# Mutating a minibinder against an archaeal Appr-1-p processing domain protein

The target is an Appr-1-p processing domain protein from Archaea, and the sequence here may be just one domain of it. The site under study is a stretch of helical surface bordered by strands and loops.

Target sequence: MVRIEEICKINYRGAVIKGVKGDITELDVEAIVNPANSFMLMGGGLAGVLKRKGGEIIENEAKKFAPVPVGKAVVTIAGVLKAKYIIHAPTMEKPAMRINPENAYKATFAALTKAFDLSLNRIAVPGMGTGVGGLSPSDAGKAMAKAIKEFLDIIPSGIKEILVVDLNPEIPRMVCKALQEMIREARNENQS

Starting binder, 81 residues: MDEEEEKERERLARKIYEIKKKYRRTGDKEEFKKELKKIMEELEELKKRYPFAEKLYELFKFFADYFLDYGDDDFYFRRRR

In silico complex, binder last:
Amino acid sequence: MVRIEEICKINYRGAVIKGVKGDITELDVEAIVNPANSFMLMGGGLAGVLKRKGGEIIENEAKKFAPVPVGKAVVTIAGVLKAKYIIHAPTMEKPAMRINPENAYKATFAALTKAFDLSLNRIAVPGMGTGVGGLSPSDAGKAMAKAIKEFLDIIPSGIKEILVVDLNPEIPRMVCKALQEMIREARNENQS
Amino acid sequence: MDEEEEKERERLARKIYEIKKKYRRTGDKEEFKKELKKIMEELEELKKRYPFAEKLYELFKFFADYFLDYGDDDFYFRRRR
Repeated sequence: MVRIEEICKINYRGAVIKGVKGDITELDVEAIVNPANSFMLMGGGLAGVLKRKGGEIIENEAKKFAPVPVGKAVVTIAGVLKAKYIIHAPTMEKPAMRINPENAYKATFAALTKAFDLSLNRIAVPGMGTGVGGLSPSDAGKAMAKAIKEFLDIIPSGIKEILVVDLNPEIPRMVCKALQEMIREARNENQS
Repeated sequence: MDEEEEKERERLARKIYEIKKKYRRTGDKEEFKKELKKIMEELEELKKRYPFAEKLYELFKFFADYFLDYGDDDFYFRRRR
């Protein structure tokens, strides 16, 4: 049985954001975000685990949309995973490419926008760009927090629950820390 | 922020909220795209005068471009309601 550990819980603009240590592939959510590449090749990292655990049909369906640029996302069924869907949001234009924080931001924002477009309300997002892409938990955390905050600033309650889930607890911890700081800073600016 | 600027900010927020609500209810993506274009045009004019509109334009552009610059390739869920 998958064990999860809640690290943080933040309420913001009608959404609940939770940082969670855990295995994202075991979650019973409406969608799991796959930090994809533009070719939809699921050979390694989390994408490889999703294909291995959920079935090759996930990759076969995703490839029908390739190439998918950074900044866009597509959705497939989740095979035999507990989650209903996989949102494939590329962090890199080619497999095994080093990425910068802007790619993590764009991919996270695209995944949230796709979830909104499909009326999905409970989704799980892993560290975006922290695996093969090479981003530190701090850099990915700041980029992801910015995307989450800015998305909710435009579309309040657009997604009701966003779980940031990773086996490395530093990733959800850094997202939560950055998000709380950004919310605090924005509140001070609005009251000035 | 003066009274006029605050009024414009509130008006846009209500408009965006209503457009989102309508899209969630109807699923009419072509109508949603039309409304997004109108908001982008409005923000282009307002950002010349108001700081809030400049920031909101930048953020909104990322959101709007998702729908306007990329076709709807996700036929798998387009009819879900």

The starting binder sets its third helix against the target's Phe109, Thr113, Phe116 and Ile154, while the loop that follows reaches toward Phe65 and Lys72. Each candidate is one mutation of the baseline, the best design so far. All structures, and all gains, losses and ties, are computational estimates rather than measurements.

## Y66H

Would Y66H be predicted to engage the target better than the baseline?

No, the baseline is predicted to bind far better. Tyr66, in the binder's third helix, lies against the target's Thr113 and Lys114 and hydrogen-bonds to Lys114 and the Ala73 backbone. Histidine's smaller, more polar ring may be unable to span these partners, though the candidate cannot be placed reliably enough to tell.

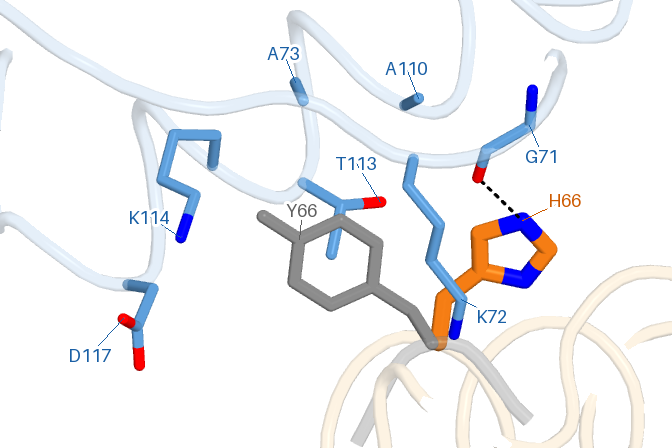
Y66H near the target's Ala73, Thr113 and Lys114, with the old side chain gray, the new one orange and target residues blue. In every panel, a dashed line is a polar contact in that particular model; the description keeps to bonds found in a majority of the models.

## Y66N

Does Y66N improve predicted binding?

No, it makes it much worse, and no dependable pose emerges. Asparagine can form hydrogen bonds, but it probably lacks the reach and broad face that tyrosine offers the target's Thr113 and Lys114.

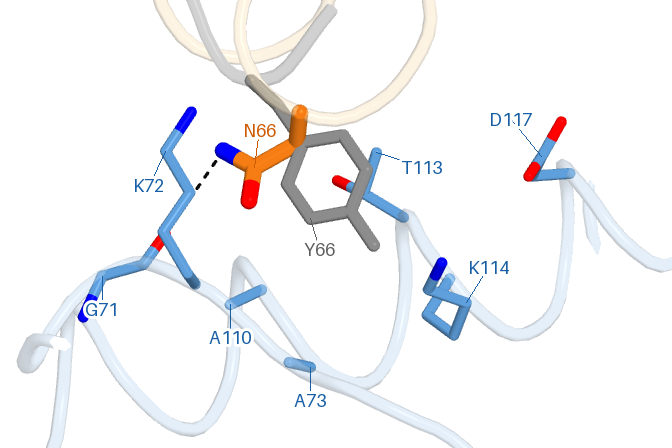
Y66N with the target's Ala73, Thr113 and Lys114.

## F32N

Does F32N give the target a stronger predicted partner?

No, a far weaker one, with an uncertain placement. Phe32, in the binder's second helix, rests on the target's Phe116. A small amide gives up that aromatic packing and might also loosen the binder's own helical bundle.

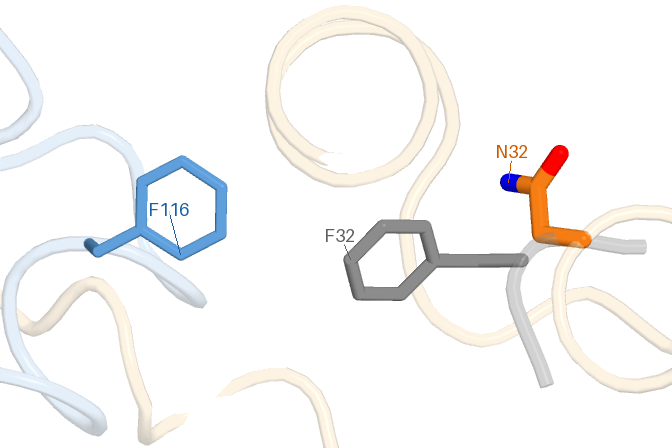
F32N, laid onto the baseline pose, with the target's Phe116.

## F77G

What does F77G do to predicted affinity?

Nothing meaningful, so the baseline stays. The binder's loop residue Phe77 lies on the target's Val75, Tyr85 and Leu118, whereas glycine only grazes Phe65. The binder's Tyr76 also leaves the target's Ile77, while its Arg24 gains a hydrogen bond to Asn121. The packing at this end of the loop appears dispensable.

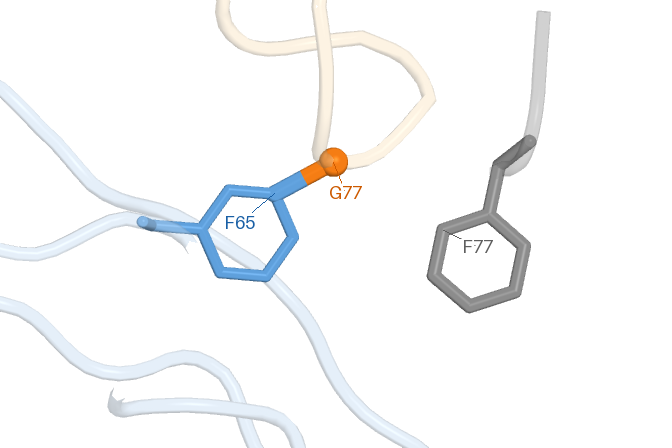
F77G near the target's Phe65, with the old binder laid onto the new pose.

## L59I

Does L59I reduce predicted binding?

No, it increases it greatly, and this candidate becomes the baseline. Leu59, in the binder's third helix, touches the target's Glu150 and Ile154. Isoleucine keeps both and also reaches Phe109, so branching closer to the backbone may suit this largely nonpolar patch.

The predicted gain comes despite apparent costs. The binder's Arg24 and Phe60 lose their packing on the target's Ser119 and Ile154, respectively, and its Asp74 approaches the like-charged Asp117.

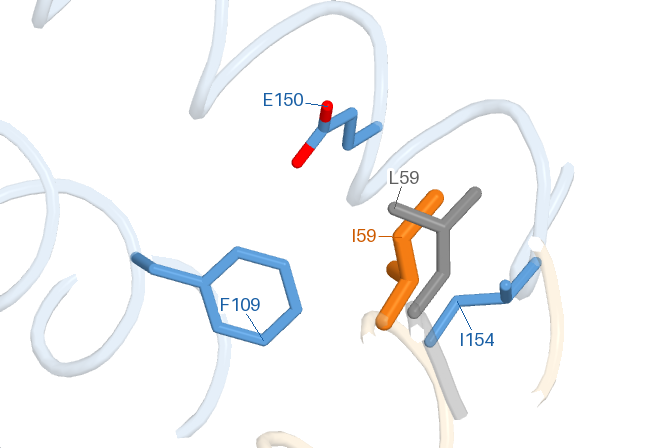
L59I with the target's Phe109, Glu150 and Ile154.

## A13V

Would A13V be expected to engage the target better than the baseline?

No, the baseline is expected to bind better. Ala13, in the binder's first helix, has no consistent contact with the target. Valine just brushes the target's Ile154 and Ile155, and the binder adopts a different pose. The extra bulk may disturb how the helix settles, though such faint contacts leave the cause unclear.

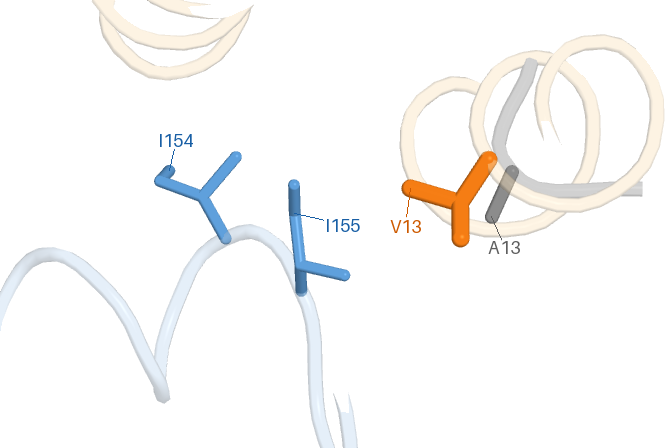
A13V near the target's Ile154 and Ile155, with the old binder laid onto the new pose.

## F62Y

Does F62Y improve modelled binding?

No, it makes it far worse and leaves the pose unresolved. Phe62, in the binder's third helix, nestles against the target's Tyr105, Lys106 and Phe109. Tyrosine adds only a hydroxyl, which suggests that the spot lacks either room or a hydrogen-bond partner for a polar tip.

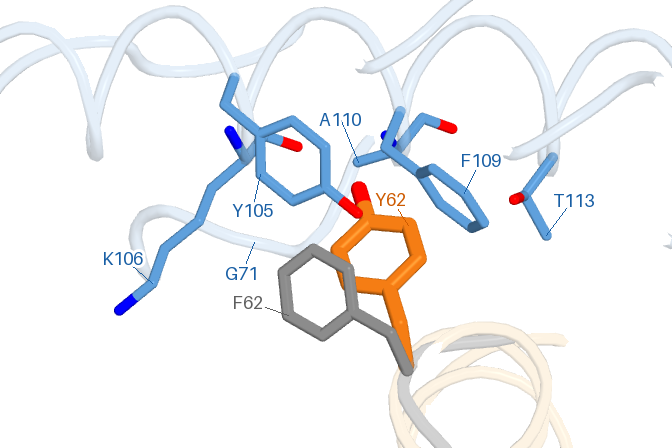
F62Y, laid onto the baseline pose, with the target's Tyr105, Lys106 and Phe109.

## Y66D

Is Y66D predicted to give the target a stronger partner?

No, a much weaker one, with no reliable pose. In this baseline, the binder's Tyr66 still packs against the target's Thr113 and Lys114 and hydrogen-bonds to the latter. Aspartate could in principle pair with the lysine, but opposite charge seems a poor substitute for the ring.

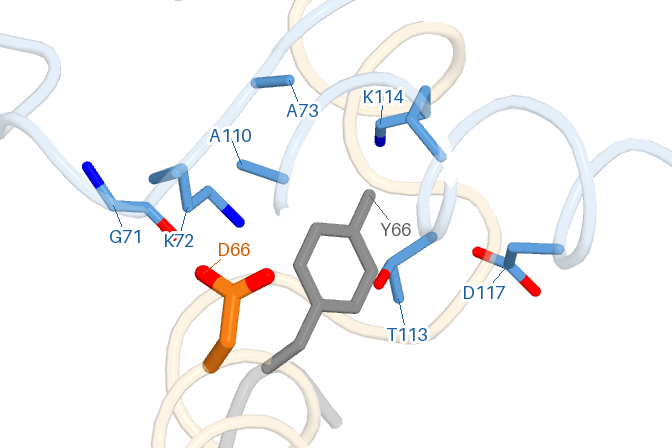
Y66D, laid onto the baseline pose, with the target's Thr113 and Lys114.

## D73L

What does D73L do to computed affinity?

It lowers it sharply, and the binder's position becomes uncertain. Asp73, in the binder's loop, touches the target's Phe65 and forms salt bridges with Lys72 and Lys114. Leucine is similar in shape but uncharged, so the loss of that pairing is a likely cause.

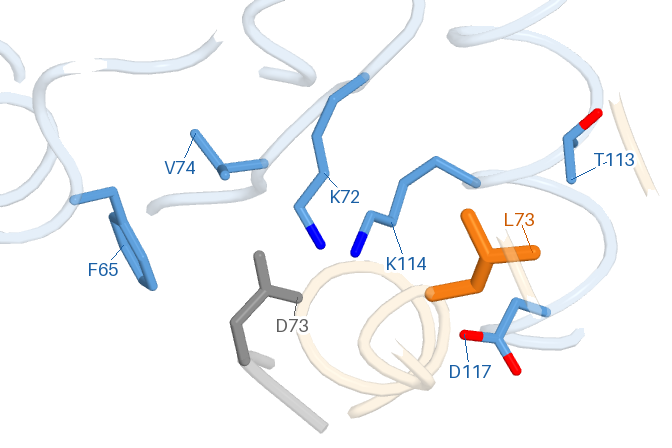
D73L, laid onto the baseline pose, with the target's Phe65, Lys72 and Lys114.

## Y66R

Does Y66R reduce predicted binding?

Yes, severely, and no trustworthy pose is found. Arginine has length, but it would put a positive charge beside the target's Lys72 and Lys114. With histidine, asparagine and aspartate also faring badly, the common thread appears to be the loss of tyrosine's fit over Thr113 and Lys114.

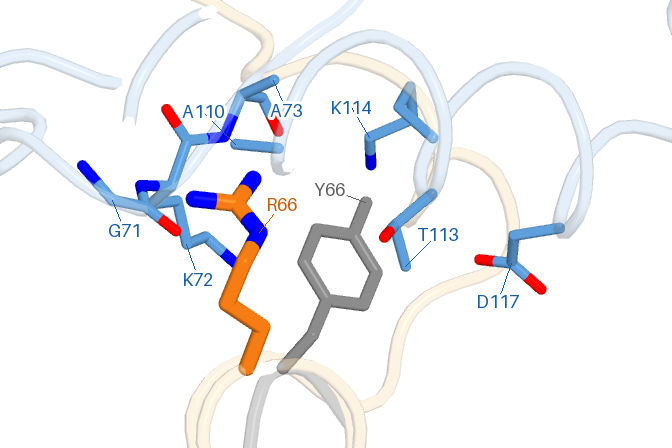
Y66R, laid onto the baseline pose, with the target's Lys72, Thr113 and Lys114.

## F62M

Would F62M be preferred over the baseline for predicted binding?

No, the two are about level, and Phe62 stays. Methionine keeps the packing on the target's Tyr105 and Phe109 but lets go of Lys106. A flexible nonpolar chain can apparently stand in for the ring.

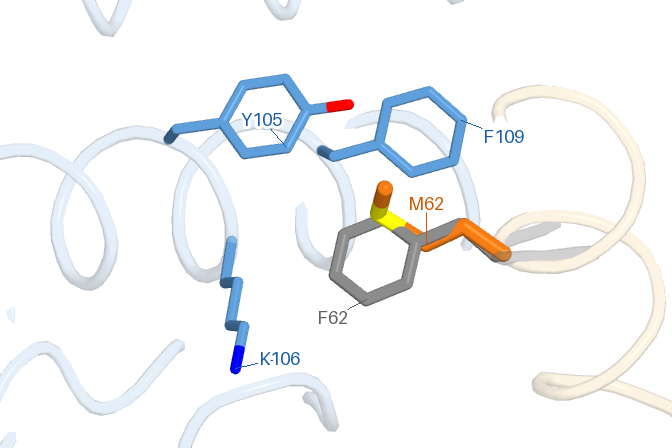
F62M with the target's Tyr105, Lys106 and Phe109.

## Y70H

Does Y70H improve expected binding?

No, it makes it much worse, with no convincing placement. The binder's loop residue Tyr70 leans on the target's Pro69 and Lys72. Aromatic rings pack well on proline and on lysine's hydrocarbon stem, and histidine may offer too little nonpolar surface.

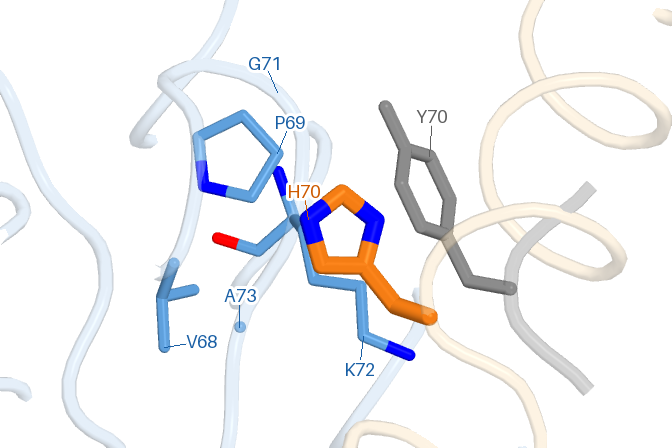
Y70H, laid onto the baseline pose, with the target's Pro69 and Lys72.

## F67T

Does F67T make the binder a stronger predicted partner?

No, a far weaker one, whose pose is in doubt. Phe67, in the binder's third helix, covers the target's Thr113, Phe116 and Asp117. Threonine is probably too short to fill that space, and it is also less favorable in a helix.

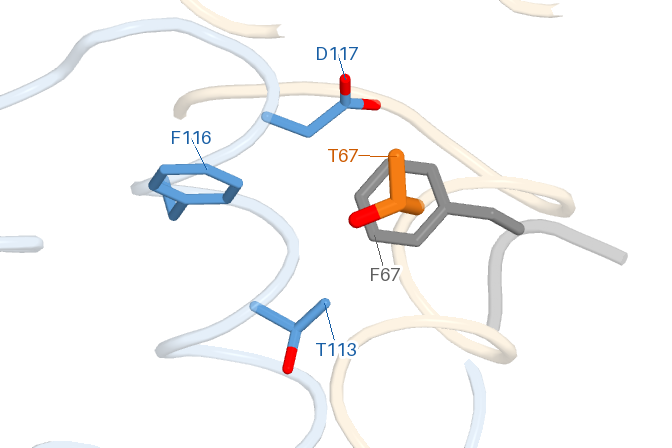
F67T, laid onto the baseline pose, with the target's Thr113, Phe116 and Asp117.

## F62I

What does F62I do to modelled affinity?

It lowers it greatly, leaving no settled pose. Since methionine is tolerated here, being nonpolar is evidently not enough. Isoleucine is shorter and branches near the backbone, which may keep it from reaching the target's Tyr105 and Phe109.

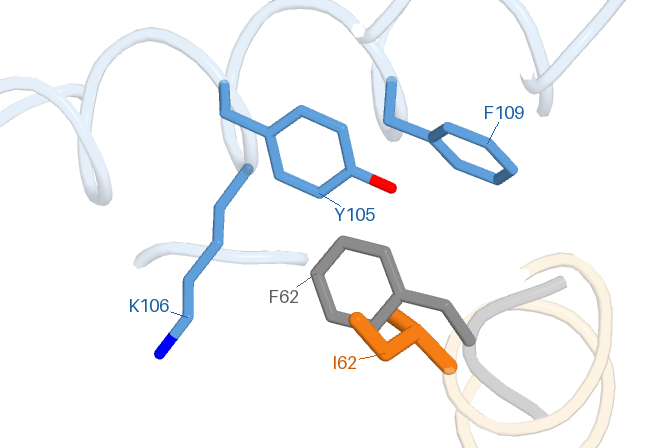
F62I, laid onto the baseline pose, with the target's Tyr105, Lys106 and Phe109.

## Y23R

Does Y23R reduce computed binding?

No, it increases it markedly, and Arg23 joins Ile59 in the new baseline. Tyr23, in the binder's first helix, packs on the target's Phe116 and hydrogen-bonds to Asp117. Arginine trades these contacts for a salt bridge with Asp117, and the pose shifts.

The binder's Asp2 now meets the target's Asn190, and its Glu6 pairs with the target's Arg13, although its Arg9 also nears that positive charge. The binder's Lys20 loses its contacts with Ile155 and the Pro156 backbone, and its Arg24 leaves Phe116. The benefit may come from both the charge pairing and the repositioned helix.

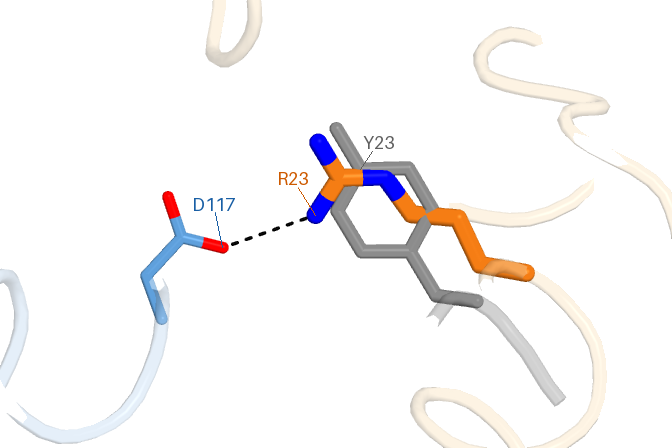
Y23R with the target's Asp117, with the old binder laid onto the new pose.

## R11E

Would R11E be predicted to engage the target better than the baseline?

No, neither has a predicted advantage, and Arg11 stays. At this position in the binder's first helix, neither arginine nor glutamate makes lasting contact with the target, which probably explains why reversing the charge matters so little.

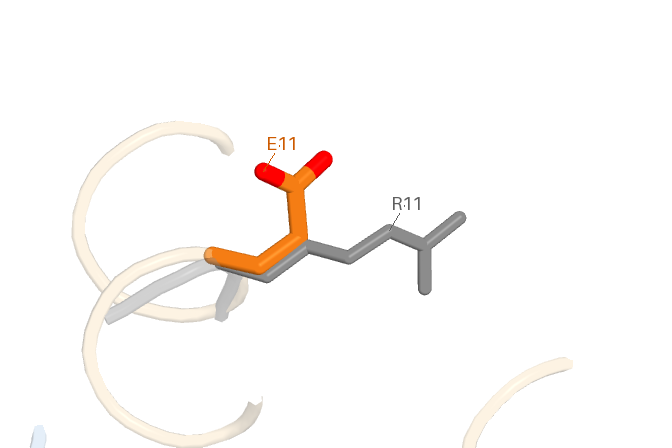
R11E, with no target residue close enough to be drawn.

## F62D

Does F62D improve predicted binding?

No, it makes it far worse. Aspartate abandons the target's Tyr105, Lys106 and Phe109 for a salt bridge with Lys72, and the pose shifts. The binder's Arg9, Tyr17 and Arg24 pick up contacts with the target's Pro156, Lys160 and Ser119 backbone, respectively, while its Asp2, Leu12 and Ala13 lose Asn190, Ile154 and Pro156. The new salt bridge apparently cannot repay the lost packing.

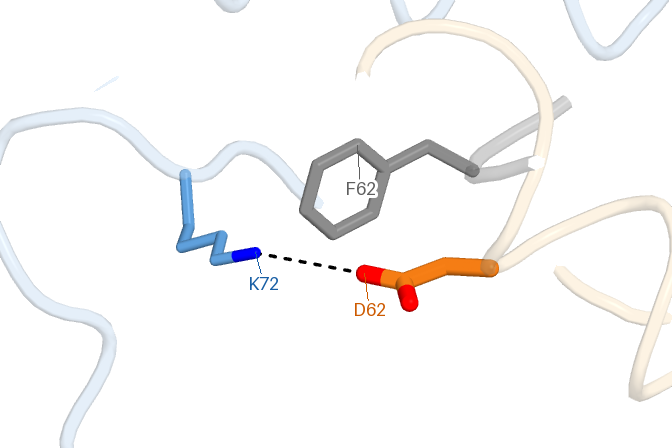
F62D with the target's Lys72, with the old binder laid onto the new pose.

## R78M

Is R78M expected to give the target a stronger partner?

No, an equivalent one, so the baseline stands. Neither side chain at this position in the binder's loop holds a steady target contact. The hydrogen bond from the binder's Tyr66 to the target's Lys114 disappears, hinting that this bond matters less than the ring's packing.

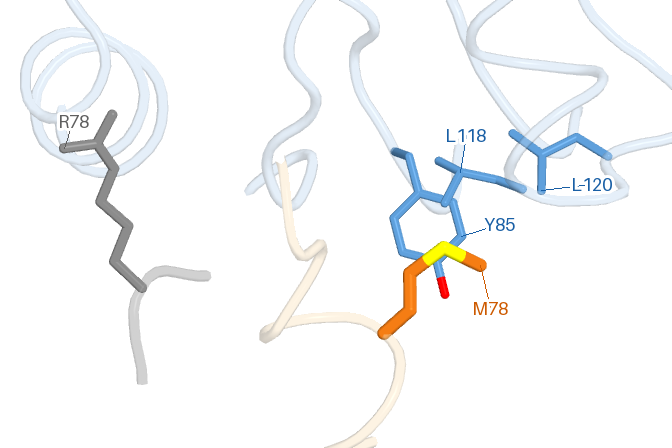
R78M near the target's Tyr85, Leu118 and Leu120, with the old binder laid onto the new pose.

## The final design

The best design carries L59I and Y23R. It is predicted to bind far better than the starting binder, and its interface is modelled with confidence.

Final sequence: MDEEEEKERERLARKIYEIKKKRRRTGDKEEFKKELKKIMEELEELKKRYPFAEKLYEIFKFFADYFLDYGDDDFYFRRRR

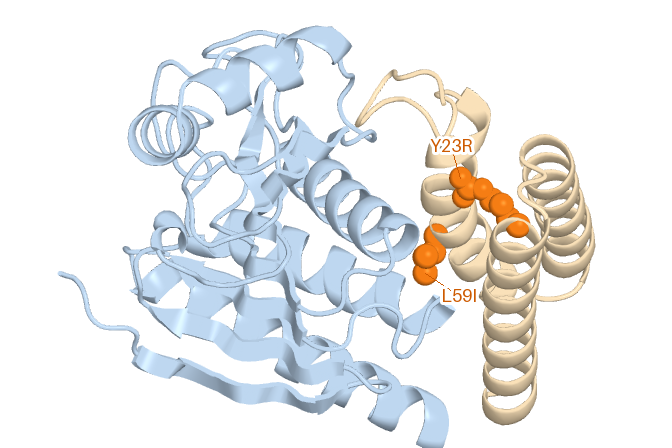
The whole final complex, with the target pale blue, the binder pale orange and the side chains that differ from the start as orange spheres.

## What this target wants from a binder

The predictions favor a third helix with closely fitted nonpolar and aromatic side chains. Isoleucine at binder position 59 meets the target's Phe109 and Ile154, phenylalanine or methionine at 62 meets Tyr105 and Phe109, and Tyr66 and Phe67 cover the area around Thr113. The binder's Phe63 also packs here, and its Leu12, Ile16 and Tyr17 together line the target's Phe116 and Ile154 to Pro156, though none of these four is tested by mutation.

Around this core, the predictions favor arginine at binder position 23, facing the target's Asp117, and tyrosine at 70, against Pro69 and Lys72. They also favor keeping the binder's Phe32 and Asp73, although both are tested only in earlier baselines and neither is among the final contacts. Binder positions 11, 77 and 78 tolerate the substitutions tried.

The changes predicted to hurt are replacing Tyr66 with a smaller or charged residue, putting tyrosine, isoleucine or aspartate at 62, shrinking the aromatics at 32, 67 or 70, swapping Asp73 for leucine, and enlarging Ala13 to valine. Charge pairing looks useful at the edge of this site, but not as a replacement for its central packing.